# Nanobody variants against an Xre/MbcA/ParS-like antitoxin domain

The target is a gammaproteobacterial protein containing an antitoxin Xre/MbcA/ParS-like toxin-binding domain, and the sequence used here may be just one domain of it. The site is largely helical, with hydrophobic side chains bordered by charged ones.

Target sequence: MRRGIVRRVADLALQIEPDRQRVLQWIVYTRLPVRGGKTTFELACNGQGERVLMLLHGLLAQPGQRPAQLPAMP

The binder is a 118-residue nanobody, starting from this sequence: EVQLVESGGGLVQPGGSLTLSCAASGFTVSTLSVAWYRQAPGKKRELVAGIYTDSSINYMDSVKGRFTISRDNAKNSVYLQMNSLRAEDTAVYYCAALEKDDYNRLYWGQGTLVTVSS

Predicted complex (target, then binder):
């Protein structure tokens, strides 16, 4: 079940970053500005991957302002 | 098909309070992850608060302690209680929902305007 949500995160992330390897690296290693800086992988393991979907959908819903980069904590 | 209707926006003074409502139809709200987003003019839409199917909650840092998200299954609605409002909270607020078993589609409401001004 966690793999299903990670696949869906990847599908959305590819709309921002078309390089599949960069998306995979982002999923595993990049801390997000959600819940104390967890990665997508950590959130999915805790049953909280919906937070990443909500983050990405919000970014993609911006008409005329396509995001240039996947989200990350500074 | 999920339909979401926001209400409760308006003009309020700094330090004031508003309650936003997001009424869902087409699905029971307990099967939805629901979040509030806001978009100020010329700004990116940002996630404000979410309540998820496991009943966990998150807030963006700037609203923690001031905003409270809740779900009322009897009214099939999600609420955002906004206290101690500031001018920077001025935005159109949207509710959005993901269905528990279908993560590919986010459903959006039409938005409700909150203006915080003296």
């Amino acid at each position: 079940m966690r793999r299903g949500i990670v696949r869906r995160v990847a599908d959305l992330a590819l709309q921002i970053e078309p390089d599949r390897q960069r998306v995979l690296q982002w999923i595993v290693y990049t801390r997000l500005p959600v819940r104390g800086g967890k990665t997508t992988f950590e959130l999915a393991c805790n049953g909280q991957g919906e937070r990443v979907l909500m983050l990405l959908h919000g970014l993609l819903a911006q008409p005329g302002q396509r995001p240039a980069q996947l989200p990350a904590m500074p | 098909e999920v339909q979401l209707v926001e209400s409760g926006g308006g003009l309020v003074q700094p330090g004031g309070s508003l309650t936003l409502s997001c009424a869902a139809s087409g699905f029971t709200v307990s099967t939805l992850s629901v979040a509030w987003y806001r978009q100020a003019p010329g700004k990116k839409r940002e996630l404000v608060a979410g309540i998820y199917t496991d009943s966990s909650i998150n807030y963006m840092d700037s609203v923690k302690g001031r905003f409270t998200i809740s779900r009322d299954n009897a009214k099939n609605s999600v609420y955002l209680q906004m206290n101690s409002l500031r001018a920077e909270d001025t935005a159109v607020y949207y509710c959005a929902a993901l269905e528990k078993d279908d993560y590919n589609r986010l459903y959006w409401g039409q938005g409700t305007l909150v203006t915080v001004s003296s």

Numbering runs sequentially along each chain and follows no antibody scheme. Residues belong to the binder unless marked as the target's. All structures and binding outcomes here are computed predictions, with nothing measured.

In the starting model, S33 in CDR1 and Y52, T53 and S56 in CDR2 gather around target E50 and R51. In CDR3, L98, Y103 and L106 between them cover target I5, R8, L53, M54 and H57. Framework residues Y37, K44, R45 and W108 follow the target from M54 to Q62. Each round mutates the template, meaning the best design so far, and a variant replaces it only by ranking higher.

1. A35V/T53F changes an alanine that grazes target M54 and a threonine hydrogen-bonded to target E50. From what the model says, the pair likely diminishes binding. The variant has no reliable pose. Phenylalanine cannot make the threonine's hydrogen bond, but the bulkier valine could also be responsible.

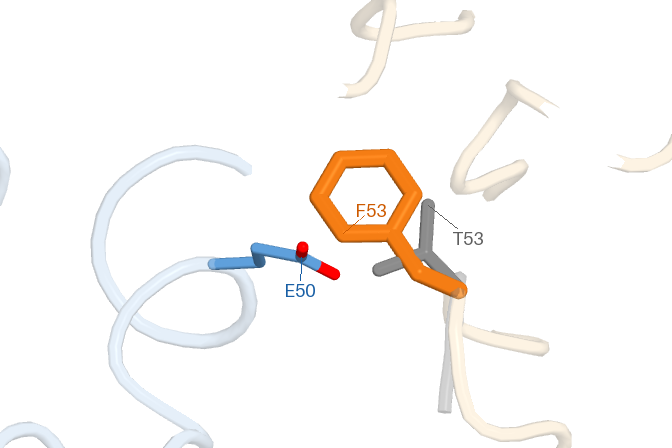
T53F laid onto the template's pose near target E50, with the old side chain gray, the new one orange and the target blue. Here and below, any dashes link polar atoms that lie close in one sampled model; only those that persist from model to model count as bonds in the text.

2. V34M alters a CDR1 residue that only brushes target M54. The predicted outcome is a gain in binding, and this variant becomes the template. M34 itself stays marginal, but Y52 now rests on target M54, the Y103 backbone hydrogen-bonds to target H57, and N104 bonds to target R8. The effect looks indirect, perhaps through the way the loops are seated.

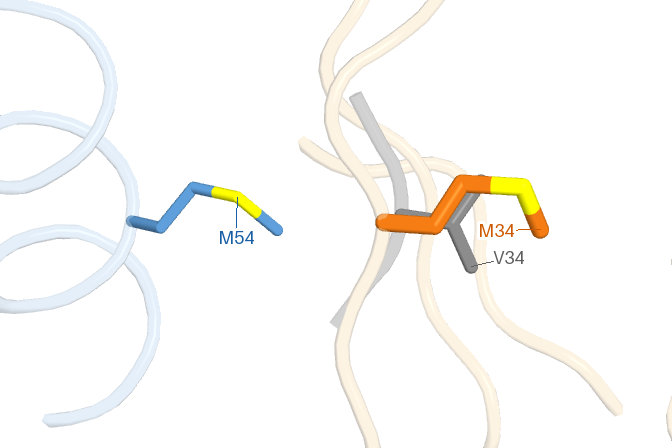
V34M beside target M54.

3. L98T/N104Q replaces a leucine lying across target E50, L53 and M54, and the asparagine bonded to target R8. In simulations of the complex, this variant is predicted to bind far less favorably than the template. Its placement is uncertain. Threonine offers less nonpolar surface and glutamine moves the amide outward, so either could spoil the fit.

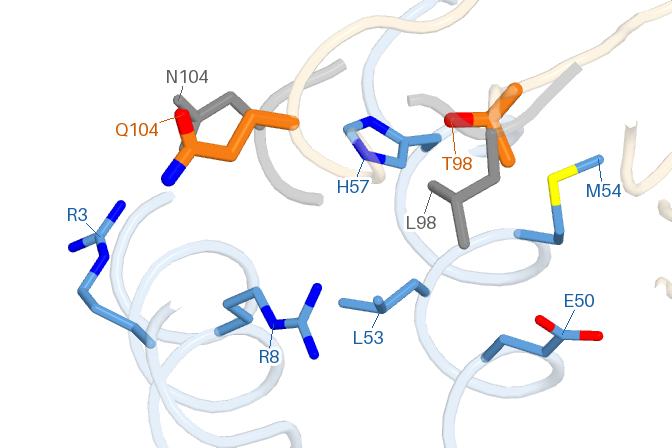
L98T/N104Q with target R3, R8, E50, L53, M54 and H57.

4. Y52R exchanges the CDR2 ring that sits against target R51 and M54. Predicted binding deteriorates sharply, and no dependable pose emerges. The likely problem is that a broad packing surface gives way to a flexible cation right beside a target arginine.

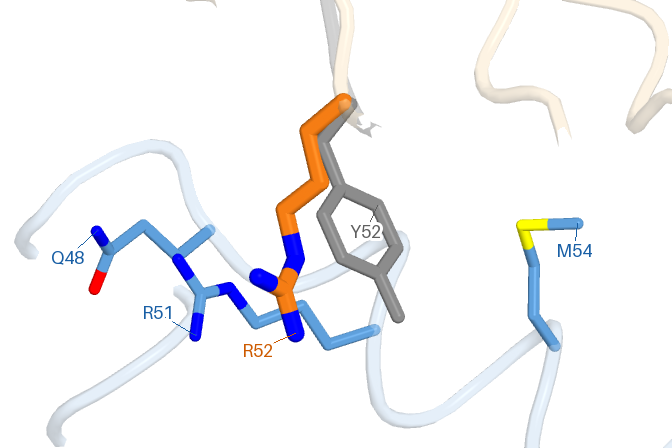
Y52R laid onto the template's pose, with target Q48, R51 and M54.

5. A35Q/I57P changes residues in glancing contact with target M54 and R35, respectively. The modelled interface is likely worse than the template's, with no trustworthy geometry to inspect. Glutamine may be too large for position 35, or proline may distort the CDR2 backbone.

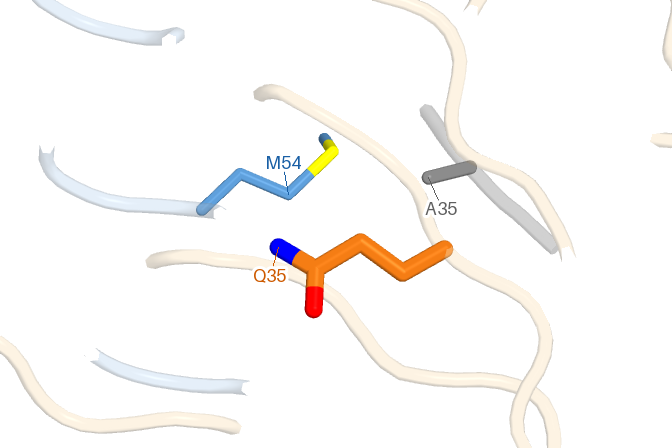
A35Q beside target M54.

6. S33A/L98I alters the serine hydrogen-bonded to target E50 and the leucine covering target E50, L53 and M54. According to the model, the pair likely weakens binding, and the pose is unresolved. Although both mutations are conservative, one deletes a bonding hydroxyl and the other shifts a branch point, which could matter in a close fit.

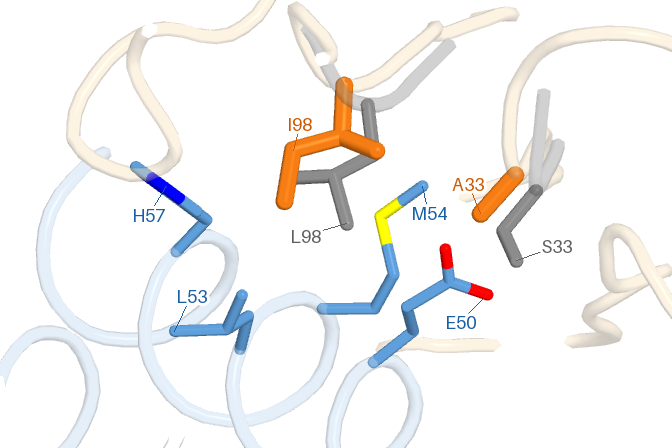
S33A/L98I with target E50, L53, M54 and H57.

7. I57Y/L98E changes an isoleucine that skims target R35, along with the same leucine over target E50, L53 and M54. The computed outcome is a loss of binding. Without a firm pose I can only infer a cause, but a carboxylate seems poorly suited to a nonpolar patch beside target E50.

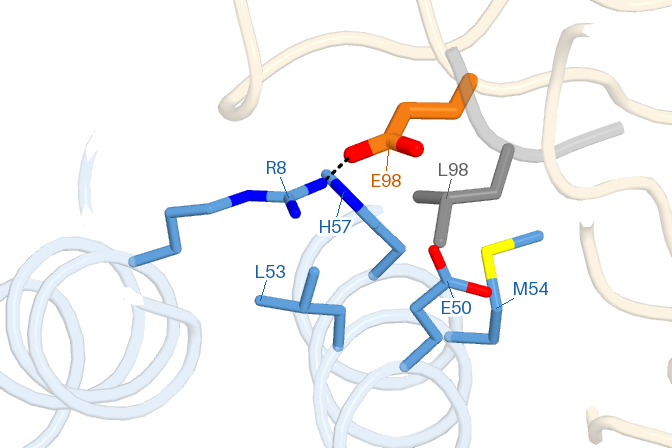
L98E with target R8, E50, L53, M54 and H57.

8. S33H/D102W puts rings in place of the serine bonded to target E50 and a CDR3 aspartate that just reaches target R8. From the simulations, the variant is expected to bind much less favorably than the template, and it cannot be placed with confidence. Histidine may crowd target E50, or tryptophan may disturb the loop.

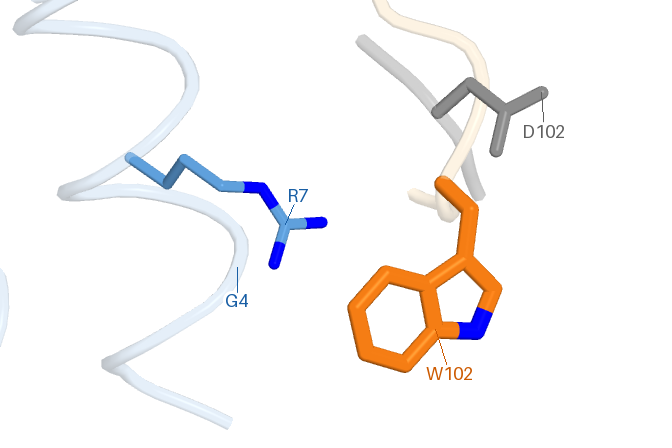
D102W laid onto the template's pose, with target G4 and R7.

9. S56Y/L98R replaces the serine hydrogen-bonded to target R51 and the leucine on target E50, L53 and M54. Modelled binding falls steeply, leaving no credible pose. Tyrosine probably cannot reproduce serine's short reach, and arginine would bring a charge onto hydrophobic surface.

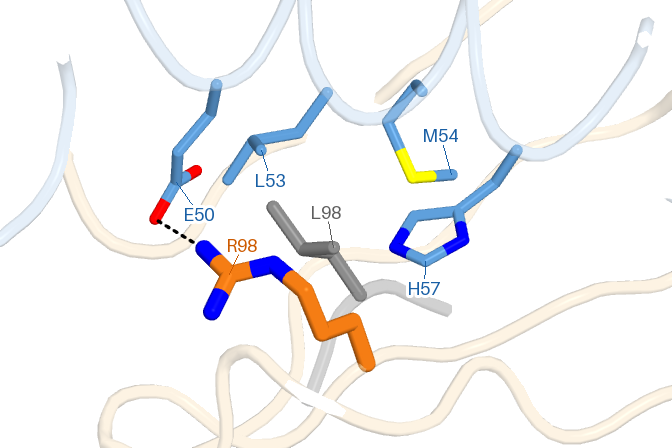
L98R with target E50, L53, M54 and H57.

10. S56T/L106W enlarges both the serine bonded to target R51 and a CDR3 leucine resting on target M54 and H57. The interface is predicted to be far worse than the template's. The new contacts cannot be read reliably. Crowding by the indole is plausible, though threonine's extra methyl may contribute.

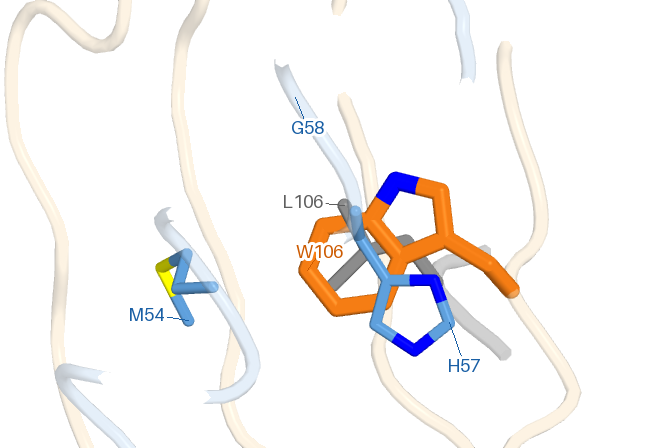
L106W with target M54, H57 and G58.

11. N58D/K100T changes a CDR2 asparagine that grazes target R51 and a CDR3 lysine with no consistent target contact. From what the model says, the pair likely enhances binding, and both mutations join the template. D58 forms salt bridges with target R35 and R51, while T100 only brushes target R8. E99 and N104 gain backbone-mediated hydrogen bonds with target R8, and R45 meets target A61, although Y103 comes off target I5, E50 and L53. Both mutations make the binder less positive, which probably suits this arginine-rich surface, so neither can take sole credit.

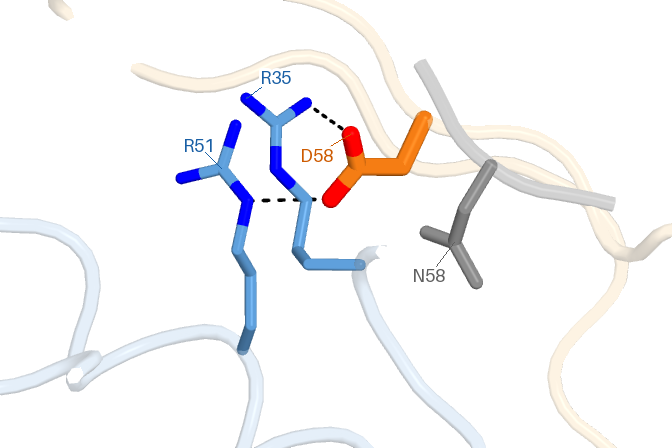
N58D with target R35 and R51.

12. L98Y on its own swaps the leucine over target E50, L53 and M54 for an aromatic residue. The expected outcome is a large loss of binding. Y98 hydrogen-bonds to target R8 and lies against target E50, L53 and H57, but it leaves target M54, and the R45 backbone loses its bond to target Q62. The ring seems to shift the fit at a cost its new hydrogen bond cannot repay.

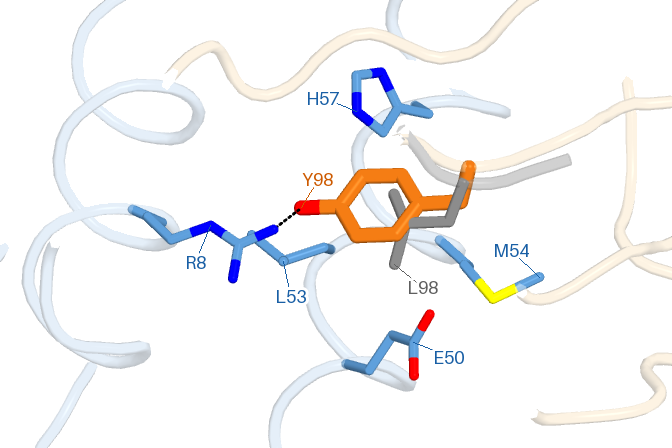
L98Y with target R8, E50, L53, M54 and H57.

13. A35L/Y52Q changes the alanine, now packed against target M54, and the tyrosine spanning target R51 and M54. The variant is computed to bind far less favorably than the template. L35 still meets target M54, but Q52 keeps only target R51. Although K44 picks up target L59, the S33 bond and L98 packing to target E50 disappear, as does the R45 bond to target Q62. Added bulk at 35 and the missing ring at 52 may both unsettle the fit around the methionine.

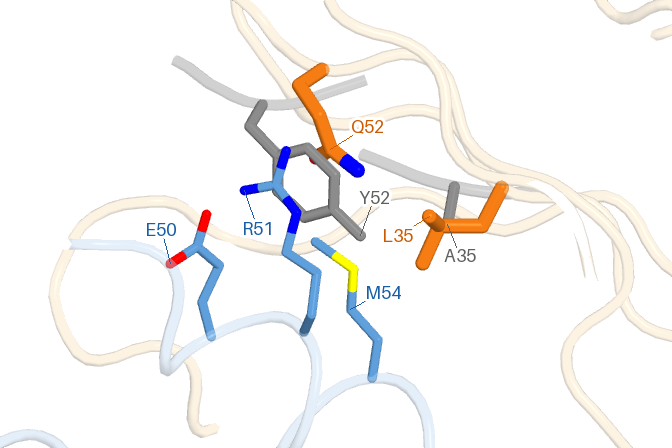
A35L/Y52Q with target E50, R51 and M54.

14. L98H/D102R replaces the leucine on target E50, L53 and M54 and the aspartate, which now hydrogen-bonds to the backbone of target R3. Computed binding deteriorates. H98 keeps the leucine's neighbors and adds a bond to target E50, while R102 finds no stable partner. The backbone bonds from R45 to target Q62 and from E99 to target R8 are lost, along with D58's packing on target R51. A polar ring at 98 or repulsion from the target's basic N-terminus could explain the decline.

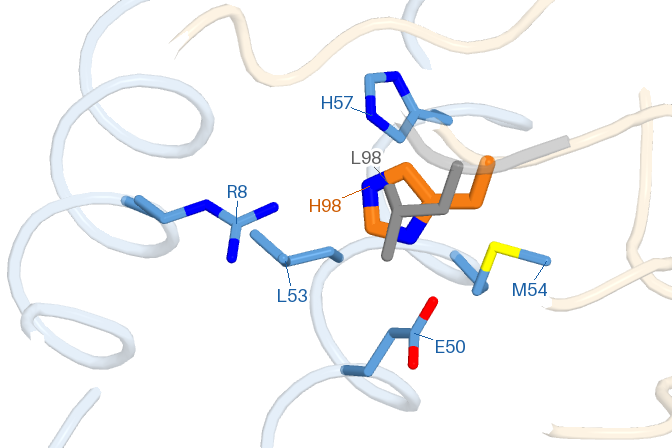
L98H with target R8, E50, L53, M54 and H57.

15. I57H alters a residue at the fringe of target R35 and R51. The modelled interface is likely on a par with the template's, so I57 stays. The histidine only skims target R35, suggesting that this side chain contributes little to the interface.

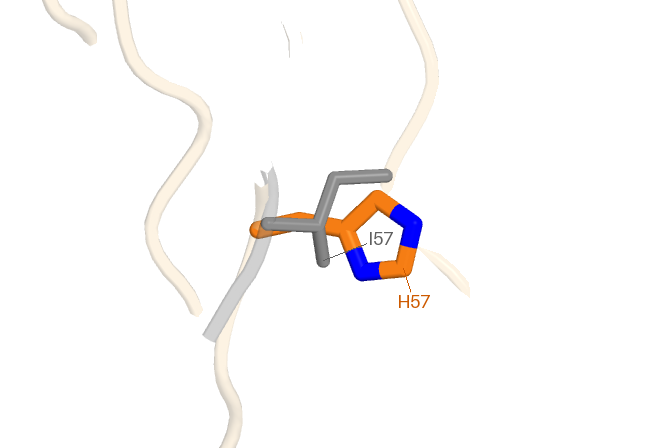
I57H, with no target residue close enough to be drawn.

16. S55G/D102P changes a CDR2 serine with no persistent target contact and the aspartate bonded to the backbone of target R3. The model says the pair likely strengthens binding, and the variant becomes the template. G55 makes no lasting contact either, and P102 gives up the hydrogen bond and merely grazes target R8. The contacts do not explain the gain, though glycine and proline can both change a loop's preferred shape.

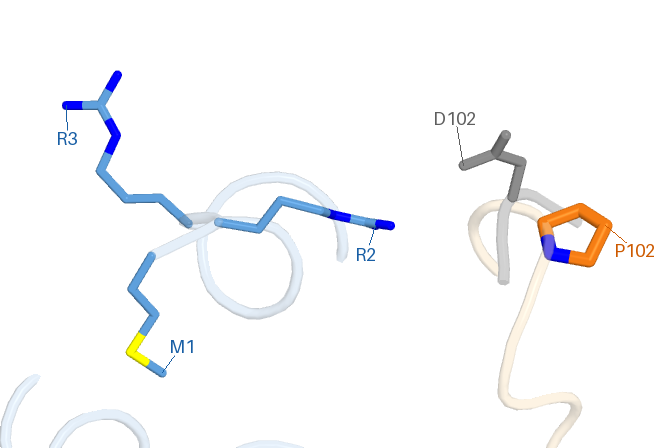
D102P with target M1, R2 and R3.

17. A35M lengthens the small side chain lying against target M54. The predicted outcome is a large loss of binding. M35 still touches the same methionine, so the contacts give no clear cause. Since the valine, glutamine and leucine variants also ranked lower, albeit with partner mutations, I suspect there is room here for little more than a methyl group.

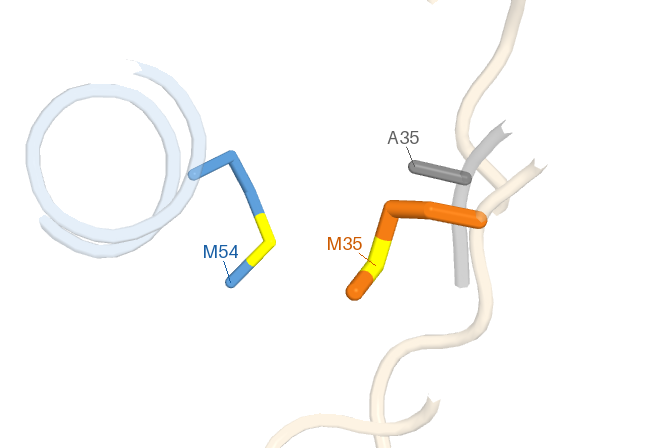
A35M beside target M54.

18. P102D/L106I restores aspartate in place of the proline grazing target R8 and reshapes the leucine resting on target H57. In simulations, this variant is predicted to bind more favorably than the template, and so replaces it. D102 lies against target R2 and R3 and regains its bond to the latter's backbone, while I106 stays on target H57. The D101 backbone now bonds to target R8, and W108 reaches target H57. CDR3 may be better seated, although the two mutations cannot be separated.

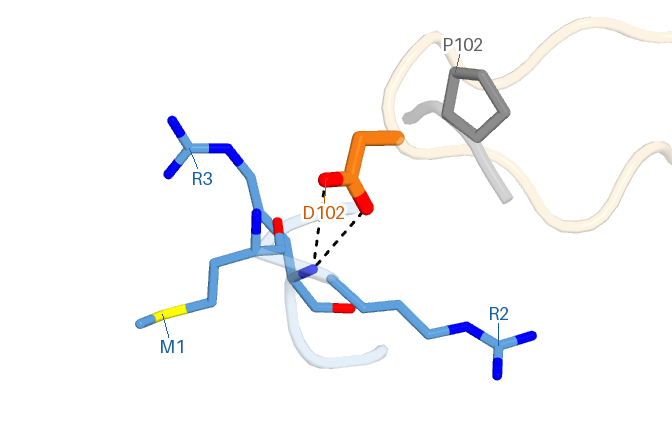
P102D with target M1, R2 and R3.

The best design overall is that of round 18, which carries V34M/S55G/N58D/K100T/L106I relative to the start. It is predicted to bind far better than the starting design, and its interface is modelled with confidence.

Final sequence: EVQLVESGGGLVQPGGSLTLSCAASGFTVSTLSMAWYRQAPGKKRELVAGIYTDGSIDYMDSVKGRFTISRDNAKNSVYLQMNSLRAEDTAVYYCAALETDDYNRIYWGQGTLVTVSS

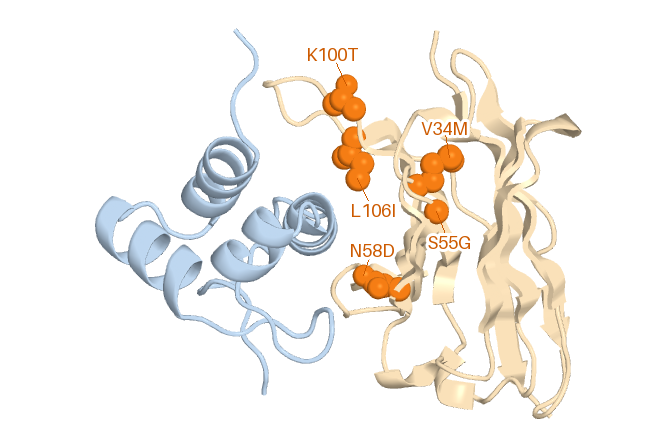
The final complex, with the target pale blue, the binder pale orange and the side chains that differ from the start shown as orange spheres.

The predictions favor a close nonpolar fit around target M54, supplied by A35, Y37, L47, Y52 and L98. Single mutations give the clearest evidence, supporting a small residue at 35, tyrosine at 52 and leucine at 98. Every variant that replaced L98 ranked lower, even when the newcomer made a hydrogen bond. Methionine at 34 also helps in the model, apparently indirectly.

Around that center, the favored designs meet the target's charges with short polar or acidic side chains: S33 for target E50, S56 for target R51, D58 for target R35 and R51, and N104 for target R8. In the best design, D102 lies along target R2 and R3, though proline there also appeared in an improved variant, and I106 and W108 cover target H57 and A61. These preferences are less certain because they rest on paired mutations or on contacts alone. The predictions argue against enlarging position 35, replacing Y52 or L98, and placing positive charge near the target's arginines, and more tentatively against bulky rings at 33, 56 and 106.